# Nanobody mutations against a HicA family toxin

The target is a type II toxin-antitoxin system HicA family toxin.

Target sequence: MGQRLPPVKWKELVKKLQQFGFSGPFIGGRHPYMVKGNLVLTIPNPHKGDIGIVLLLKILKQARINKDEWLNQ

Starting nanobody, numbered sequentially along the chain: QVQLVESGGGSVQAGGSLRLSCAASGKTSSLYLMGWFRQAPGKEREGVAALIPSSGNTYYADSVKGRFTVSLDNAKNTVYLQMNSLKPEDTALYYCAAVEKTRDRDPLTRQINYWGQGTQVTVSA

Predicted structure:
Amino acid sequence: MGQRLPPVKWKELVKKLQQFGFSGPFIGGRHPYMVKGNLVLTIPNPHKGDIGIVLLLKILKQARINKDEWLNQ
Amino acid sequence: QVQLVESGGGSVQAGGSLRLSCAASGKTSSLYLMGWFRQAPGKEREGVAALIPSSGNTYYADSVKGRFTVSLDNAKNTVYLQMNSLKPEDTALYYCAAVEKTRDRDPLTRQINYWGQGTQVTVSA
């Protein structure tokens, strides 16, 4: 039985990405971003509502964070 | 291919100011983002400030907002970091970094392609 990945607030996504070693967020331009090593990862802020599951899965894939690691953090 | 050369580092007392320069040479028209990172002894390298040359959009770490300003002189292909109200915790080796444009107009991820060698900033109490 696999856990379903819930939507997440932008602030929570940022906080958990920091726990995975991302520096940031860097805010001031159109879209905030975070950095780990040479990777620059855009973290769009919806301002209203959650970051949806489709975007969250894409962010986790690009951050090289698997779903189980994310859910257990 | 792009080369980045930092200058302007030095020693100042807390509350002082410094201006760092990053001169870019080579295929600078290929750059999407230019910015500054820093690394203090025993710490991870962290982002400080950046800008997008084509739009003028800027980004800042929370720890430097209101104190640091990043700017670009297109004629000289030089990015500046104006550092005001300096604190001892700003002591670090400061690196210029750059990201190339991609075919994707709005990619979720990009890669830092170029790093300078760094310029030291030391802020004494």

All structures and changes in binding described here are computed predictions, not measurements.

## Round 1: Y59L

Y59L, in CDR2, is predicted to be deleterious. The binder's Y59 packs against target F26, I27, G29 and Y33, and leucine keeps all of these but G29. The smaller side chain probably covers this partly aromatic surface less well. The starting nanobody remains the working design.

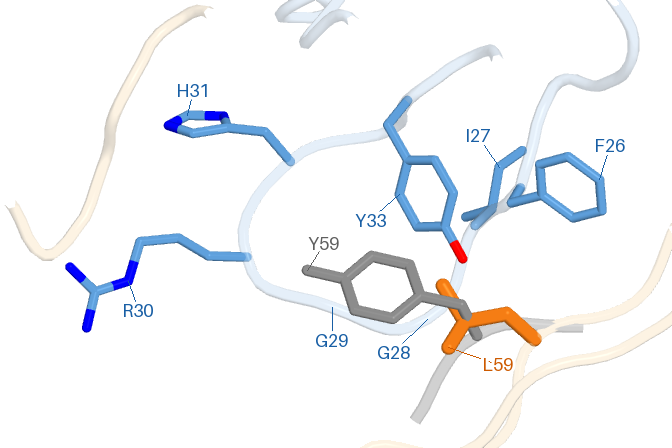
Y59L near target F26, I27, G29 and Y33, with the old side chain gray, the new one orange and target residues blue. Throughout, dashed lines are the polar contacts of just the one model drawn; the text follows the consensus of the predictions, so the two can differ.

## Round 2: L108Y/I112Q

The CDR3 pair L108Y/I112Q is predicted to be strongly deleterious and is dropped. In the working design, L108 packs against target L41, T42, K58, I59 and Q62, while I112 lies on N38 and V40. The variant cannot be placed with confidence. Added bulk at 108 or polarity at 112 could be responsible.

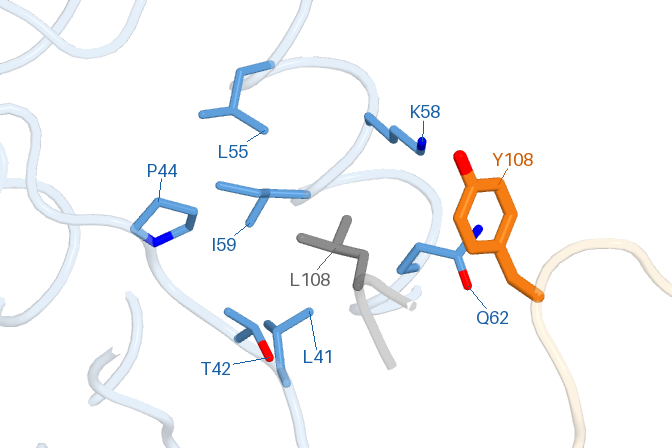
L108Y, overlaid on the earlier pose, near target L41, T42, K58, I59 and Q62.

## Round 3: N57A/R110F

N57A/R110F has a deleterious predicted effect and is not kept. In CDR2, alanine gives up most of N57's contact with target G29. In CDR3, F110 preserves the main-chain hydrogen bond to target V40 and adds packing there, while binder T109 gains contact with target L41. Neither mutation can be blamed separately.

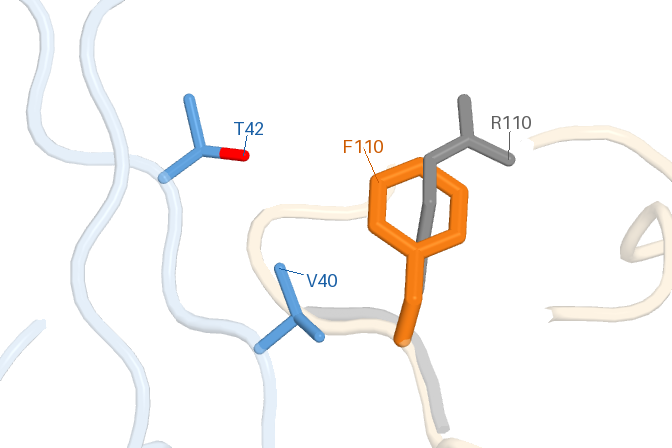
R110F beside target V40 and T42.

## Round 4: R110F/Q111S

For R110F/Q111S, the prediction is strongly deleterious. The original R110 bonds to target V40 through its backbone, and Q111 only grazes target N38 and L39. No reliable pose emerges for this CDR3 variant, so it is discarded without showing which mutation matters more.

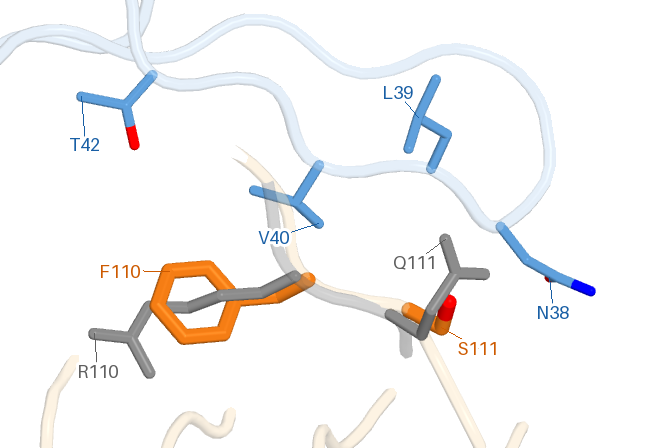
R110F/Q111S near target N38, L39, V40 and T42.

## Round 5: T109N

T109N is predicted to be highly deleterious. The binder's T109 packs against target L39 and Q62 and hydrogen-bonds to Q62, whereas asparagine leaves the placement uncertain. Although also polar, it lacks threonine's branched shape and methyl group, which may suit L39. Threonine stays.

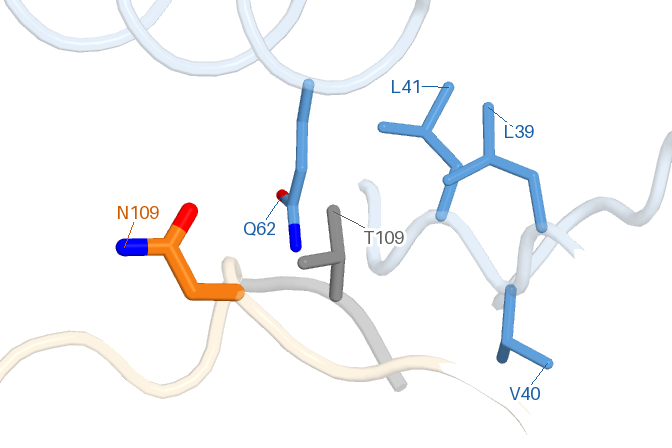
T109N near target L39, L41 and Q62.

## Round 6: R110V

A strongly deleterious effect is predicted for R110V, which is rejected. Valine could in principle make arginine's backbone hydrogen bond to target V40, yet the complex has no dependable pose. That bond alone does not explain the result.

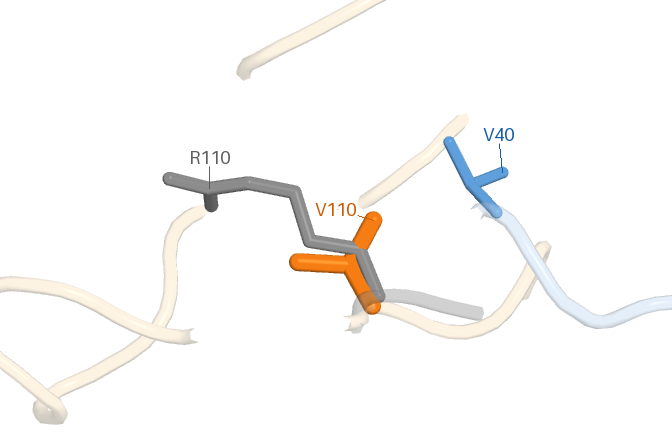
R110V beside target V40.

## Round 7: T109S/I112T

T109S/I112T is also predicted to be strongly deleterious and is set aside. Both mutations trim nonpolar carbon from CDR3, where T109 meets target L39 and I112 meets target V40. Lost packing is a plausible cause, but the variant's position is too uncertain to confirm it.

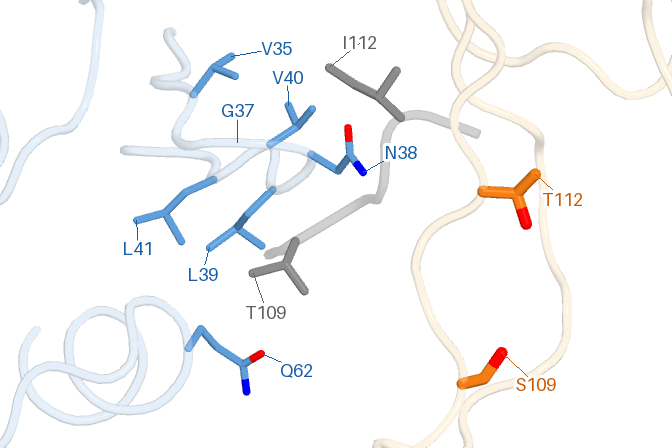
T109S/I112T, overlaid on the earlier pose, near target N38, L39, V40 and Q62.

## Round 8: Y59R/D106N

Y59R/D106N is predicted to be markedly deleterious and is not retained. R59 still packs against target F26, I27 and Y33 and gains a hydrogen bond to the H31 backbone, but loses G29, as leucine did. Binder position 106, in CDR3, has no persistent contact before or after, and T109 picks up target L41. Both mutations make the binder more positive, which may be unfavorable against this basic target.

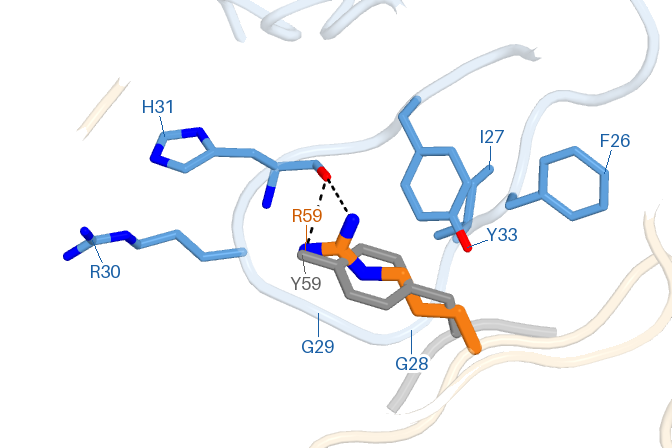
Y59R near target F26, I27, G29, H31 and Y33.

## Round 9: N57D/T58R

The CDR2 pair N57D/T58R is predicted to be beneficial. D57 keeps asparagine's packing on target G29 and adds a salt bridge to R30 and a hydrogen bond to its backbone. Where T58 only brushed target G28 and G29, R58 forms a main-chain hydrogen bond with G29. Charge pairing and a better-anchored backbone may both contribute. This variant becomes the working design.

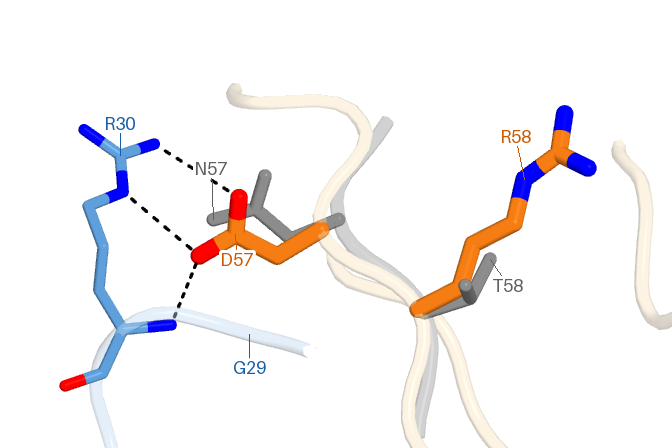
N57D/T58R beside target G29 and R30.

## Round 10: R110Y

Relative to the new working design, R110Y is predicted to be deleterious. Like phenylalanine, tyrosine retains the backbone bond to target V40 and adds packing on it, and binder T109 again reaches target L41. The extra contact evidently does not make up for losing arginine, which is retained.

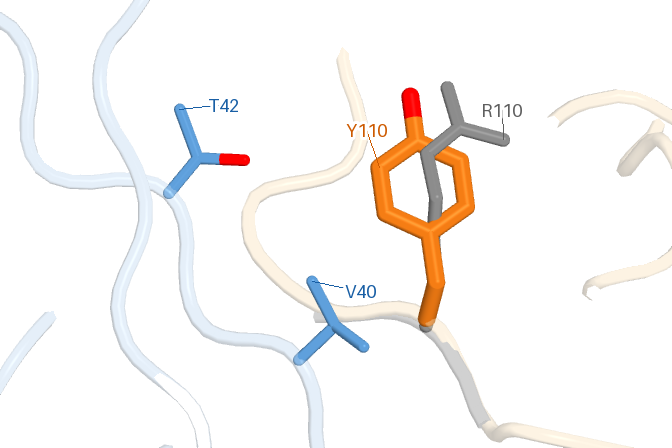
R110Y beside target V40 and T42.

## Round 11: R110S

The predicted effect of R110S is strongly deleterious, and it is discarded. As with valine, there is no trustworthy pose in which to assess the bond to target V40. Short side chains may support this CDR3 conformation poorly.

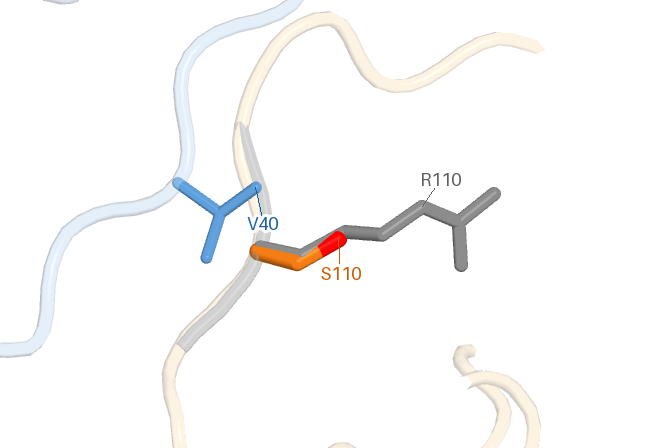
R110S beside target V40.

## Round 12: R110K

R110K is predicted to be deleterious and is not adopted. Lysine preserves both the positive charge and the backbone bond to target V40, so charge alone appears insufficient. Arginine's guanidinium group may matter, though the target contacts do not show how.

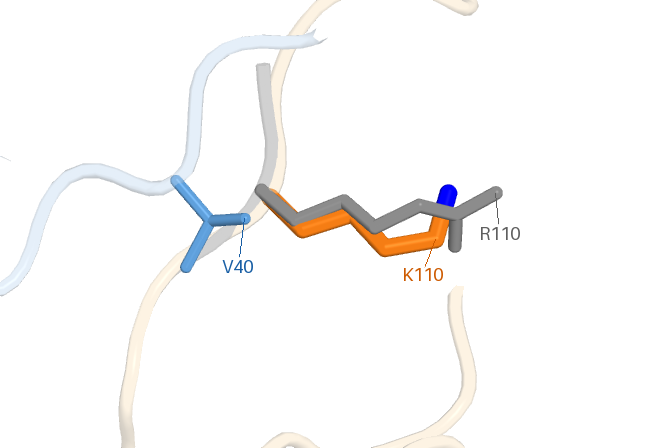
R110K beside target V40.

## Round 13: R110M

With R110M, the predicted change is strongly deleterious. Methionine keeps the backbone bond to target V40 and packs against it, and binder D106 gains a salt bridge to target R30. These contacts leave the loss unexplained, but a long side chain is apparently not enough. R110 stays.

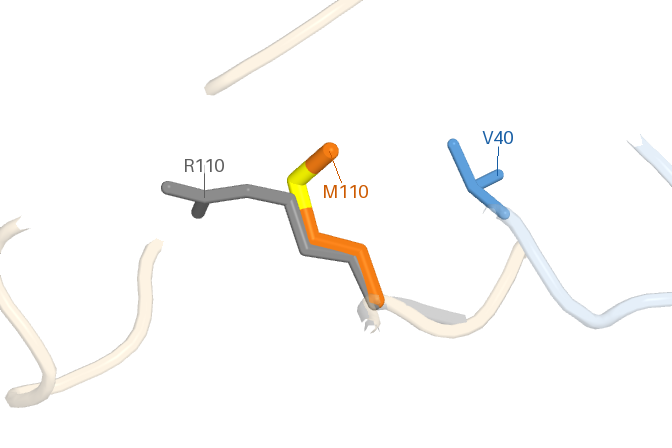
R110M beside target V40.

## Round 14: I112Q

On its own, I112Q is predicted to be strongly deleterious and is rejected. Isoleucine packs on target N38 and V40 and pairs with the N38 backbone. Glutamine makes no lasting contact, and the nanobody adopts a different pose. This suggests that a nonpolar side chain anchors this part of CDR3, and that I112Q could account for the loss in round 2.

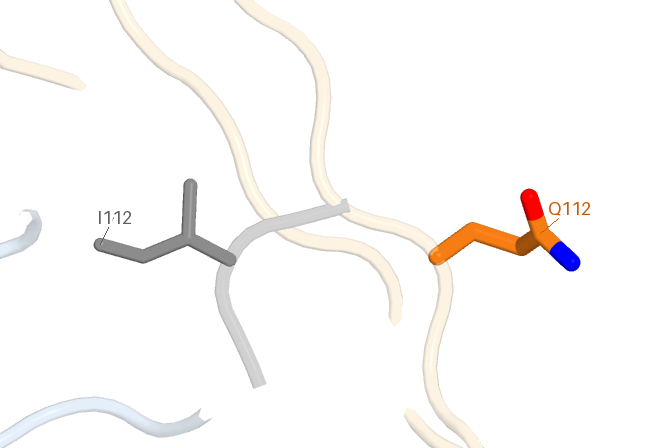
I112Q, with the old binder overlaid on the new pose and no target residue near enough to draw.

## Round 15: P107A

P107A, in CDR3, is predicted to be beneficial. Proline only grazes target T42, and alanine only grazes Q62, so the main changes involve its neighbors. The binder's D106 backbone now hydrogen-bonds to target K58, and the L108 and T109 backbones bond to Q62, although L108 loses its packing there. Removing the proline ring probably lets the loop settle against the target helix. The mutation joins the working design.

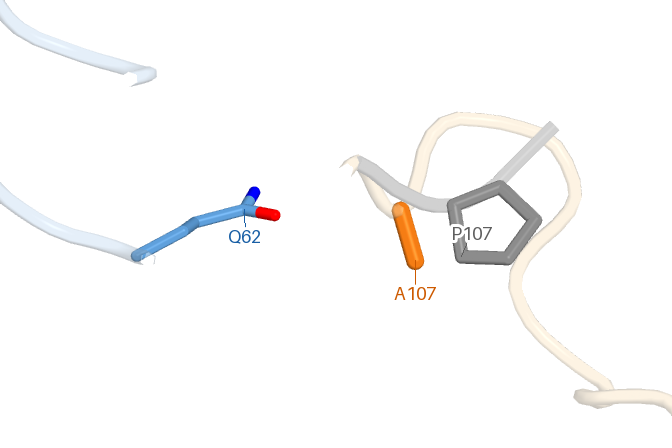
P107A near target Q62.

## Round 16: T109Y

A deleterious effect is predicted for T109Y. Tyrosine keeps threonine's packing on target L39 and Q62 and its backbone bond to Q62, so the contacts offer no clear explanation. The ring may fit less well than the compact threonine, which is kept.

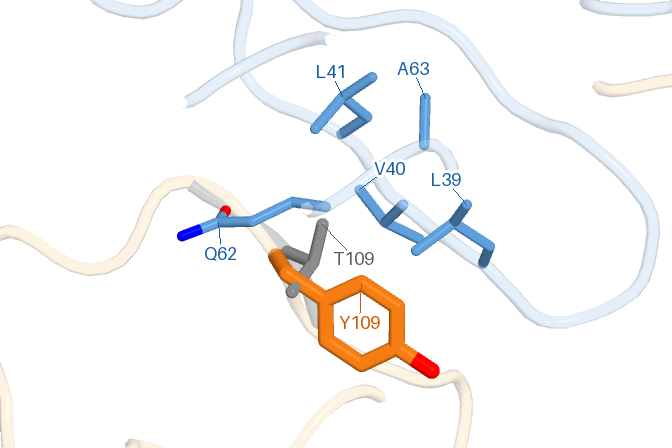
T109Y near target L39, L41 and Q62.

## Round 17: I52N

I52N, in CDR2, is predicted to be beneficial and is carried forward. Isoleucine lightly touches target H31, whereas asparagine has no stable target contact. Elsewhere, binder D57 gains packing on target R30 and L108 regains it on Q62, while Y59 loses a hydrogen bond to the R30 backbone. The benefit is probably indirect, through small shifts in the loops.

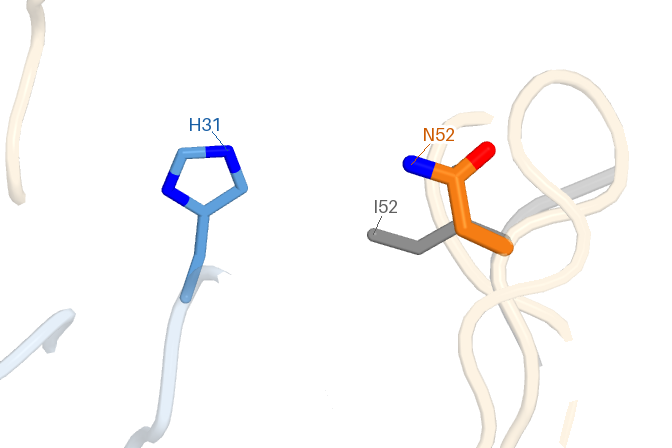
I52N near target H31.

## The final design and what the target favors

The best design carries I52N/N57D/T58R/P107A. It has a confidently modelled interface and is predicted to bind far better than the starting nanobody.

Final sequence: QVQLVESGGGSVQAGGSLRLSCAASGKTSSLYLMGWFRQAPGKEREGVAALNPSSGDRYYADSVKGRFTVSLDNAKNTVYLQMNSLKPEDTALYYCAAVEKTRDRDALTRQINYWGQGTQVTVSA

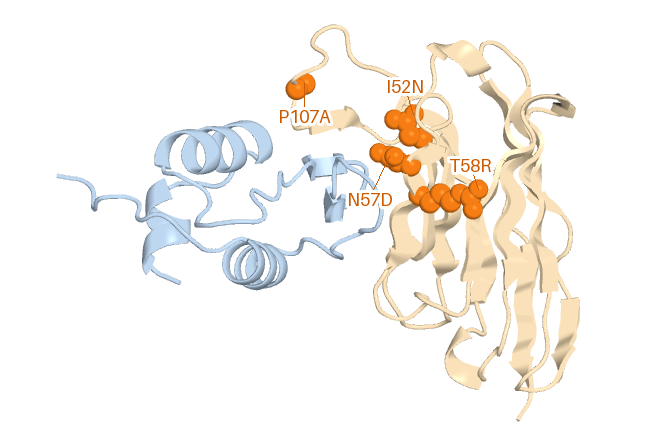
The final complex, with the target pale blue, the binder pale orange and side chains that differ from the start as orange spheres.

The predictions favor a CDR3 whose backbone pairs with target N38, V40 and T42 through binder I112, R110 and L108. Position 112 favors nonpolar isoleucine, 109 compact threonine, and 110 arginine over every replacement tried. Leucine at 108 packs between target T42, P44 and the helix bearing K58, I59 and Q62, although it was never mutated alone. Alanine is preferred to proline at 107, apparently freeing nearby backbone groups to bond to that helix.

In CDR2, the predictions favor tyrosine at 59, spread over the target surface from F26 to Y33, and an acidic D57 facing target R30, together with R58 bonded to the target G29 backbone. Asparagine is preferred to isoleucine at 52. Untested binder residues complete the interface: L33 on target Y33, F37 on V35, Y60 on I27, A61 on F26 and W115 on N38.

The changes to avoid, on these predictions, are replacing T109, R110 or the Y59 ring and making position 112 polar. Added packing on target V40 does not compensate for the loss of the binder's R110.